A proline, its side chain closed into a ring, sits in a helix beside a leucine-bearing loop at the binding site on PurS, a bacterial phosphoribosylformylglycinamidine synthase subunit.

Target sequence: MKLRIIVTLKNGVLDPQGKAIQHALGGLGFTGVEDVRAGKIFELEVADGTSDESIDEMCRKLLANTVIENYRVEKQ

Starting minibinder, 85 residues: GWNEIMKLIKEALKEADEVEKEIEKKENADIERALLLRLRELLESFYKFAVANEDEDDKEDQRQTLDAVKIIAKQIKEIREIVNQ

In silico complex, binder last:
């Protein structure tokens, strides 16, 4: 089965890429952009029957830095 | 300010380089190598932002960056401890 794992920095942690994009959008005249969050997406193919617990453990142990990042799992 | 934050980032990157060399001498350190790569990427991103904004006195951006850099530096030390056990 196919998974998409979206990883972004937590609120309260500065997102350097997001801030740079926000500033550039303002410079291009796009006013009202209040926040930009850039992240990573991991697309995984895993064996059918892989548990939600196992997927969560992959995220917590490797794919996300759970101290400073959030993650969301989307089953495809 | 930004100059202090950039100094801390450089120190953390130097330690990451040392840990990477220690990992190269180890068998079965693939997890530690992957984690260290992610931490290095974050540090480099924060460094670029700090350099680009070194003339701006945004206290909130500085605080958030400093907090993140301190967490990452601690995590690099934790990886080092694991690798050298």
């Amino acid at each position: 089965m196919k998974l998409r794992i979206i990883v972004t920095l937590k609120n309260g942690v500065l997102d350097p890429q997001g801030k740079a994009i926000q500033h550039a959008l303002g410079g291009l005249g796009f006013t009202g952009v209040e926040d930009v969050r850039a992240g990573k997406i991991f697309e995984l193919e895993v064996a059918d029957g892989t548990s939600d617990e196992s997927i969560d453990e992959m995220c917590r142990k490797l794919l996300a830095n759970t101290v400073i990042e959030n993650y969301r799992v989307e089953k495809q | 300010g930004w100059n202090e934050i950039m100094k801390l980032i450089k120190e953390a990157l130097k330690e990451a380089d040392e840990v990477e060399k220690e990992i190269e001498k180890k068998e079965n350190a693939d997890i530690e190598r992957a984690l260290l790569l992610r931490l290095r990427e974050l540090l480099e991103s924060f460094y670029k932002f700090a350099v680009a904004n070194e003339d701006e006195d945004d206290k909130e951006d500085q605080r958030q960056t400093l907090d993140a850099v301190k967490i990452i530096a601690k995590q690099i030390k934790e990886i080092r401890e694991i690798v050298n056990q």

Every structure here is predicted, and every binding outcome is computed from those models rather than measured.

The binder's second helix runs from target L62, past K40 and E69, to that proline, P16. Its third helix meets target L14, K19, N65, V67 and I68. Substitutions are always in the binder, and each design is compared with the parent sequence, the best one so far.

## Design 1

What does N53->I + I72->F do to the starting sequence?

Result: Computed binding goes down. Binder N53 grazes target H23, while I72 rests against target I68. Phenylalanine may be too bulky there, but the variant has no reliable pose, and either substitution could be responsible.

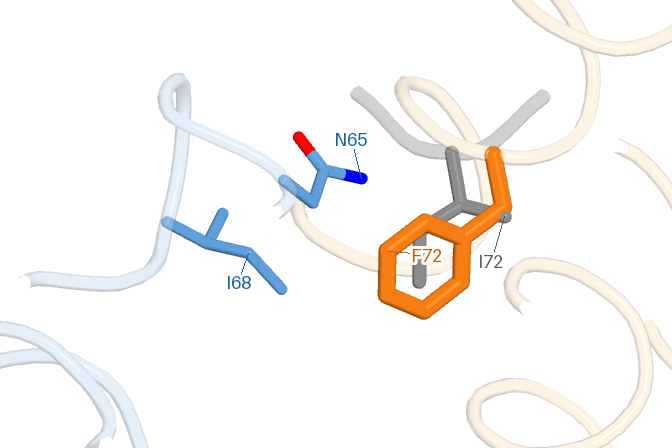
I72->F near target N65 and I68, with the old side chain gray, the new one orange and target residues blue. In every panel, a dashed line is a polar contact in that particular model; the text goes by what most predictions agree on, which may be fewer bonds.

## Design 2

How does S45->W + N53->H fare on the second helix?

Result: It scores below the parent sequence. The binder's small S45 lies against target P16, where tryptophan might not fit, though the new complex is too uncertain to confirm this or to clear histidine.

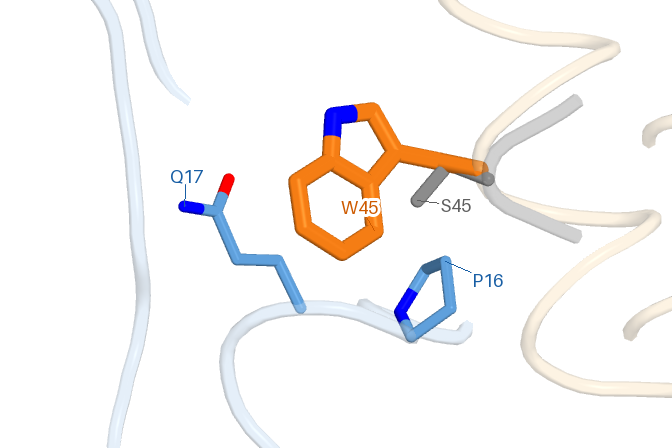
S45->W beside target P16 and Q17.

## Design 3

What follows when R38->F + S45->D removes a positive charge and adds a negative one?

Result: The modelled interface improves, and both substitutions carry forward. Binder R38 lies against target K40, forms a salt bridge with E69 and hydrogen-bonds to the L63 backbone. F38 instead packs against target F42 and L62, while D45 keeps serine's contact with target P16. Binder E41 also loses its salt bridge to target K40. Burying nonpolar surface may outweigh these polar losses, although neither substitution is tested alone.

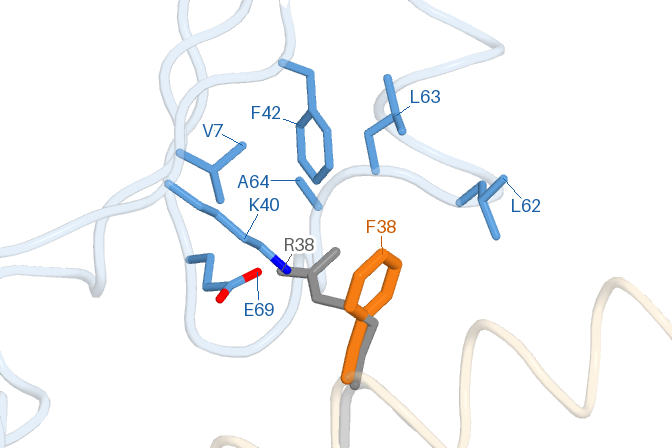
R38->F among target K40, F42, L62, L63 and E69.

## Design 4

How does the third helix respond to two aromatics, D61->Y + I72->W?

Result: Predicted binding is greatly reduced. In the parent sequence, D61 touches target L14 and pairs with K19, and I72 meets target I68. Lost charge or added bulk could be the cause, but the variant cannot be placed with confidence.

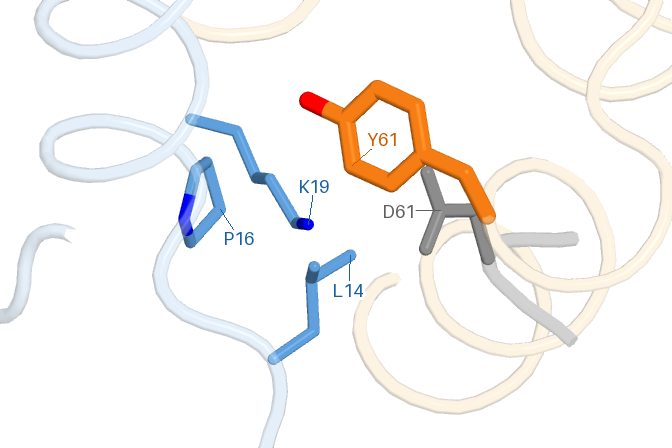
D61->Y near target L14, P16 and K19.

## Design 5

What does L39->F do on its own?

Result: This design is predicted to bind worse. Leucine and phenylalanine both merely brush target N65, so the contacts do not explain the drop.

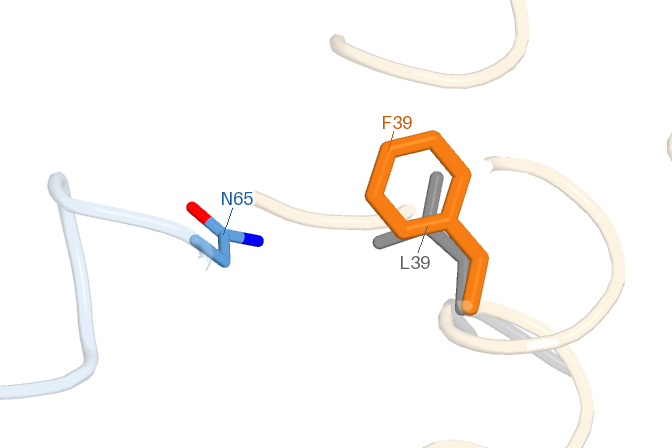
L39->F beside target N65.

## Design 6

Where does A34->P + L42->E leave the second helix?

Result: Computed binding falls sharply, and no dependable pose emerges. Binder A34 lightly touches target L62, and L42 skims target L9, I68 and E69. Proline may disrupt the helix, while glutamate would bring a negative charge near nonpolar side chains and another acid.

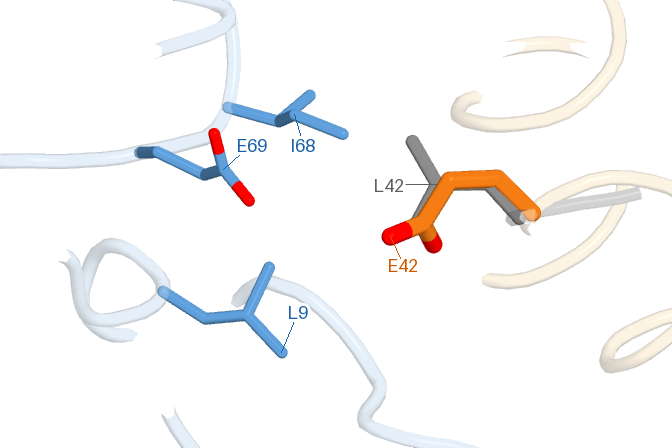
L42->E near target L9, I68 and E69.

## Design 7

What happens when F38->L + F49->M replaces two rings?

Result: The modelled interface deteriorates. Binder L38 keeps target L62 but loses F42, and binder M49 keeps target L14 and P16 but loses K19. Binder F46 and Q64 also come away from target L14, with Q64 shifting to target G12. The rings probably cover this surface more fully, though their separate contributions are unknown.

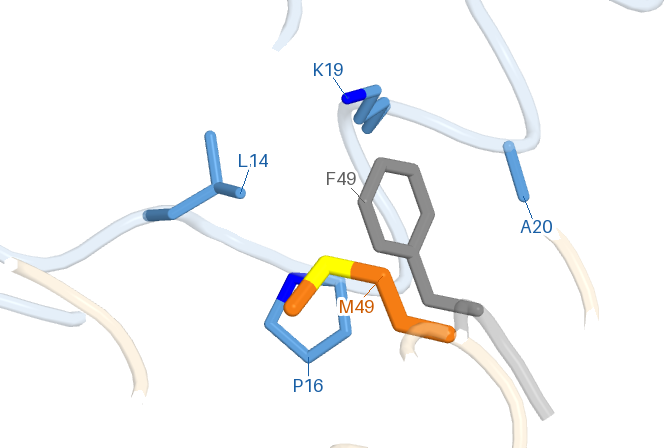
F49->M with target L14, P16 and K19.

## Design 8

How does a charge in the third helix, I72->E, compare?

Result: It scores far below the parent sequence. Binder I72 makes a nonpolar contact with target I68. The variant's placement is uncertain, but this lone substitution suggests that a carboxylate is poorly tolerated there.

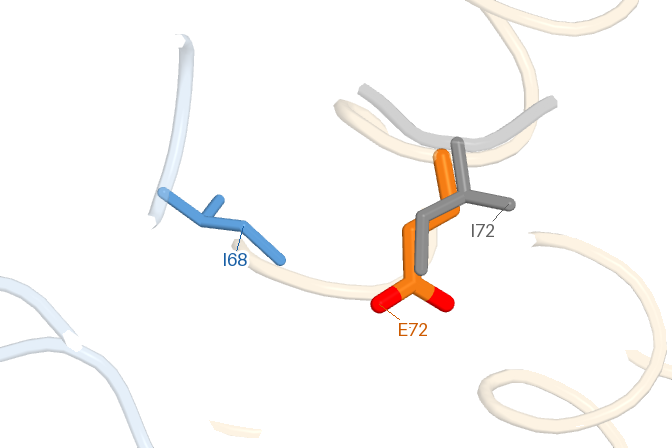
I72->E beside target I68.

## Design 9

What comes of I31->V + F46->Y, which trims one side chain and adds a hydroxyl to another?

Result: Predicted binding is greatly improved, and both substitutions join the parent sequence. Binder position 31 only grazes target L62, before and after. Y46 retains the ring's packing against target L14 and P16 and adds a hydrogen bond to the L14 backbone. That bond is a plausible explanation, although V31 may contribute too.

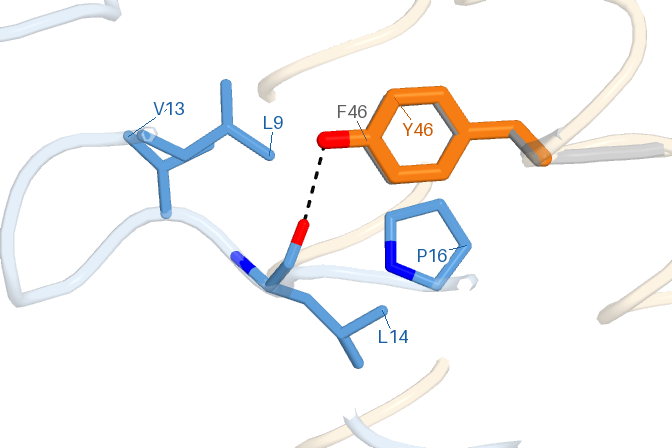
F46->Y with target L9, V13, L14 and P16.

## Design 10

What is the effect of making a third-helix acid nonpolar with D61->V?

Result: Computed binding goes down. Valine still touches target L14 but cannot replace aspartate's salt bridge to target K19, which may account for the loss.

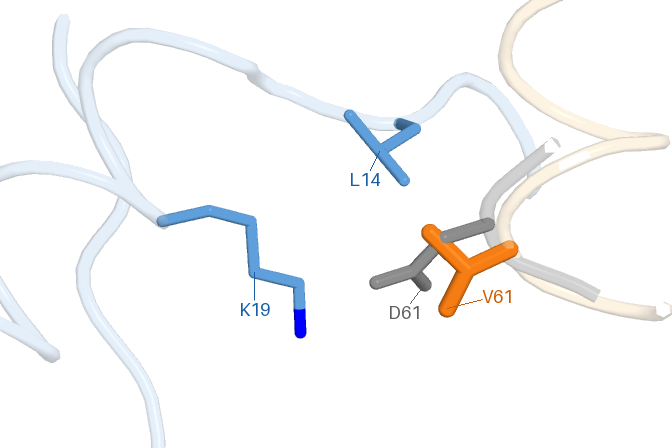
D61->V near target L14 and K19.

## Design 11

How do two hydroxyl-bearing residues, F38->Y + D61->S, perform?

Result: The design is predicted to bind much worse. Binder Y38 leaves target F42 and L62 for K40 and E69, hydrogen-bonding to the latter. S61 loses the salt bridge to target K19 and scarcely reaches L14, and binder I72 loses its packing against target I68. The new hydrogen bond apparently cannot repay these losses.

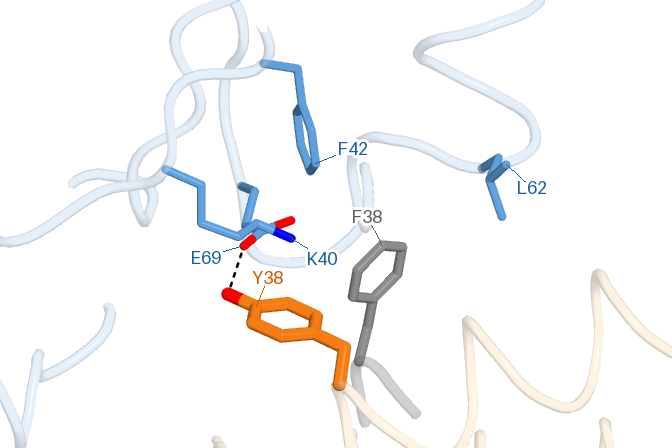
F38->Y among target K40, F42, L62 and E69.

## Design 12

What if Y46->M puts a flexible chain in place of a ring?

Result: The modelled interface deteriorates severely, leaving no trustworthy pose. Methionine lacks both the flat ring that meets target L14 and P16 and the hydroxyl that reaches the L14 backbone, and either loss could matter.

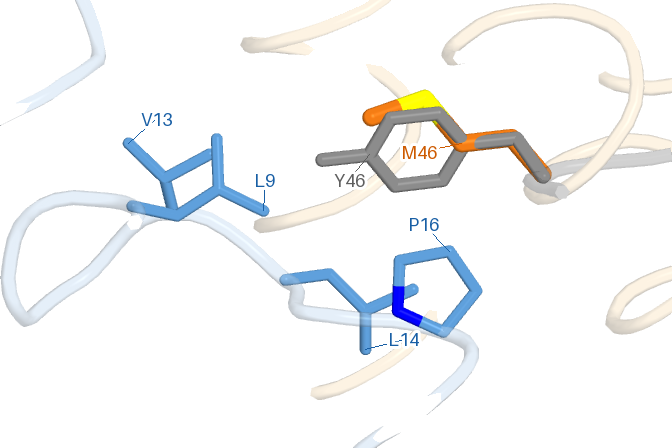
Y46->M near target V13, L14 and P16.

## Design 13

What does a larger side chain, L42->Y, do midway along the second helix?

Result: Computed binding goes up, and Y42 is kept. Where leucine only skims target L9, I68 and E69, tyrosine packs against them and hydrogen-bonds to E69. A ring with a polar tip seems to suit this mixed surface. The gain comes even though binder D61 loses its salt bridge to target K19.

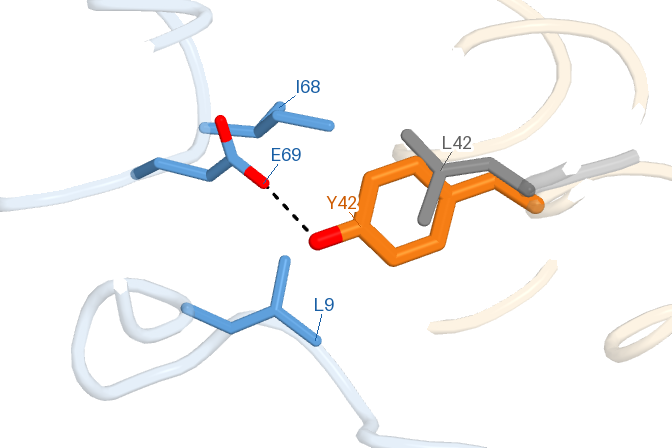
L42->Y with target L9, I68 and E69.

## Design 14

How does the adjacent pair F38->Y + L39->F fare?

Result: It scores far below the parent sequence. Binder Y38 holds target L62 but loses F42, position 39 still only brushes target N65, and binder Y42 slips off target I68. L39->F is already unfavorable alone in design 5, so the hydroxyl at 38 may be only part of the cause.

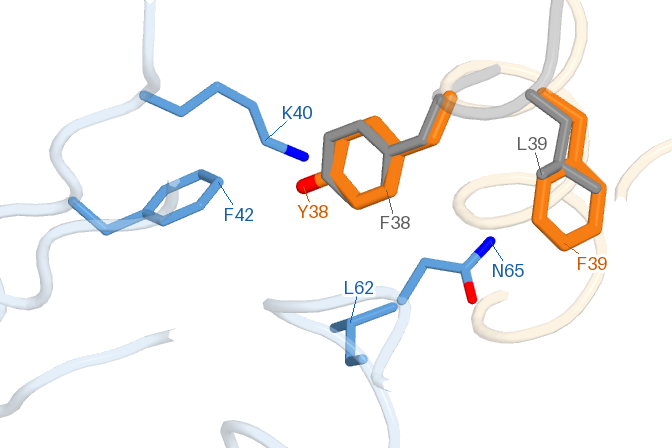
F38->Y + L39->F near target K40, F42, L62 and N65.

## Design 15

What changes when L35->K introduces a positive charge?

Result: Predicted binding is essentially unchanged, and the parent sequence keeps L35. Leucine packs against target L62, whereas lysine makes only glancing contact with target K61 and L62. This particular packing therefore seems to contribute little.

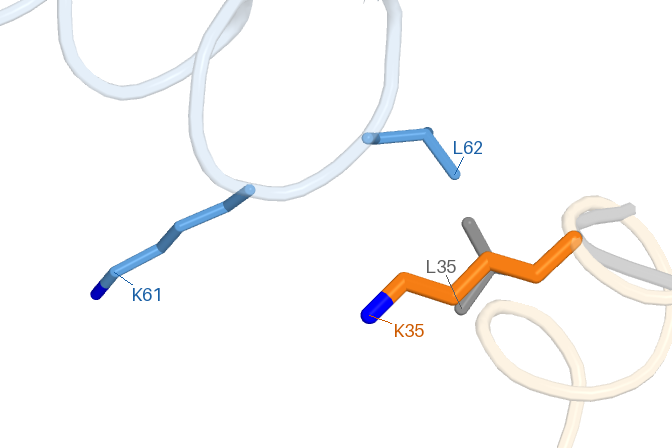
L35->K beside target K61 and L62.

## Design 16

What follows from exchanging two tyrosines through Y42->E + Y46->F?

Result: Computed binding drops steeply, and the binder's position becomes uncertain. Binder E42 would set an acid near target E69 in place of a hydrogen-bonding ring, and F46 lacks the hydroxyl that bonds to the target L14 backbone. Both may contribute.

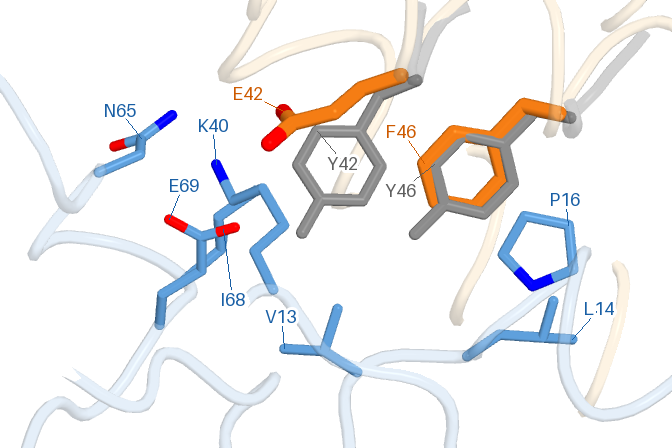
Y42->E + Y46->F with target L14, P16, I68 and E69.

## Design 17

How do two nonpolar exchanges, A34->V + I72->L, compare with the parent sequence?

Result: The design scores above it, and both carry forward. Binder V34 packs against target L62, which alanine hardly reaches. L72 gives up isoleucine's close contact with target I68 and only brushes that residue and N65. The contacts point toward valine's extra bulk, but the pair does not isolate it.

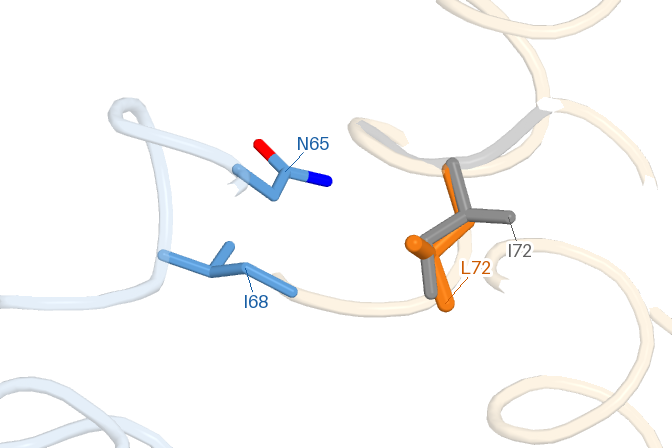
I72->L near target N65 and I68.

## Design 18

What does Y42->W + F49->Q do along the second helix?

Result: Predicted binding is reduced. Binder W42 keeps target L9 and I68 and reaches P16, but loses the packing and hydrogen bond with E69. Q49 retains target P16 and K19 but loses L14, as does binder Q64. These losses appear to outweigh a restored salt bridge from binder D61 to target K19.

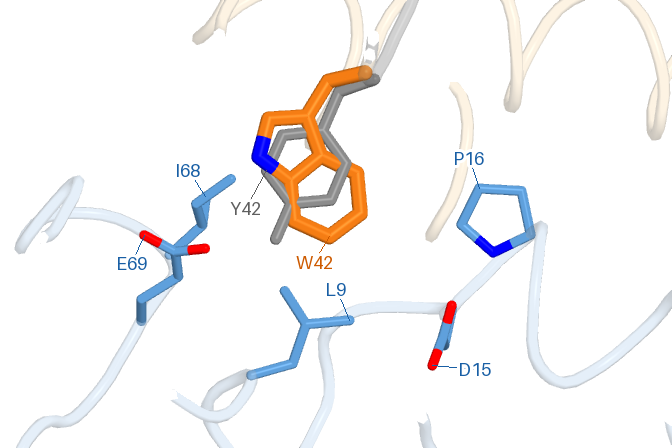
Y42->W among target L9, P16, I68 and E69.

## Design 19

What happens when Y46->W + I71->S enlarges one side chain and shrinks another?

Result: The modelled interface deteriorates greatly. Binder W46 still meets target P16 and hydrogen-bonds to the L14 backbone, but no longer packs against L14. Binder I71 covers target V67 and I68, whereas S71 just grazes V67. Elsewhere, binder Q64 moves from target L14 to G12, D61 pairs with target K19, and L72 settles against target I68. Lost nonpolar packing at either substituted position may outweigh those gains.

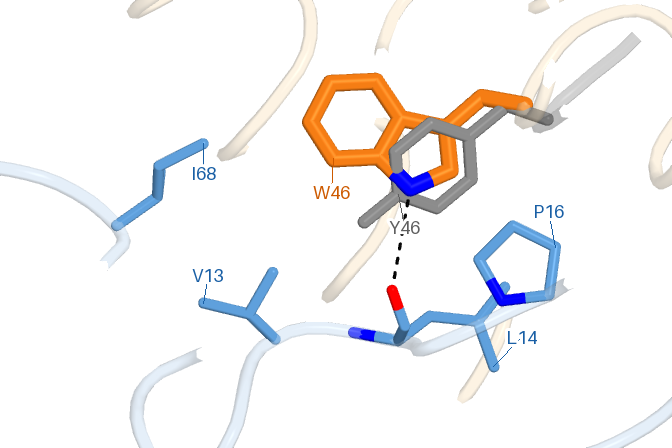
Y46->W with target V13, L14, P16 and I68.

## What the target wants

Design 17 is the best overall and is predicted to bind far better than the start. It carries I31->V + A34->V + R38->F + L42->Y + S45->D + F46->Y + I72->L, and its interface is modelled with confidence.

Final sequence: GWNEIMKLIKEALKEADEVEKEIEKKENADVERVLLLFLREYLEDYYKFAVANEDEDDKEDQRQTLDAVKILAKQIKEIREIVNQ

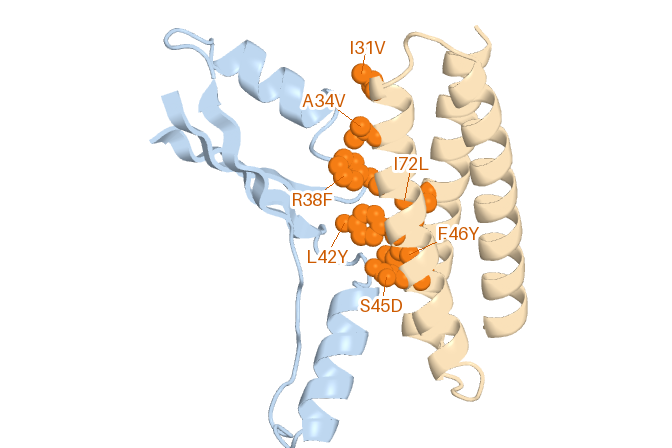
The final complex, with the target pale blue, the binder pale orange and side chains that differ from the start as orange spheres.

The predictions favor a row of aromatics on the binder's second helix: phenylalanine at 38 against target F42, tyrosine at 42 against target L9, I68 and E69, tyrosine at 46 against target L14 and P16, and phenylalanine at 49 against target L14, P16 and K19. The tyrosines each combine packing with a hydrogen bond, and have the most direct support, from single substitutions.

Around this row, the favored binder has nonpolar V34 and L35 on target L62, although position 35 tolerates lysine, and D45 on target P16. On the third helix, I71 covers target V67 and I68, position 72 stays aliphatic, D61 and Q64 meet target L14, and Q75 hydrogen-bonds to target N65.

The models argue against glutamate at binder position 72, phenylalanine at 39, methionine at 46 and valine at 61. Paired substitutions also caution against glutamate at 42, tyrosine at 38, proline at 34, serine at 71 and aromatics at 72. Overall, polar contacts are favored when they add to nonpolar packing, and disfavored when they come at its expense.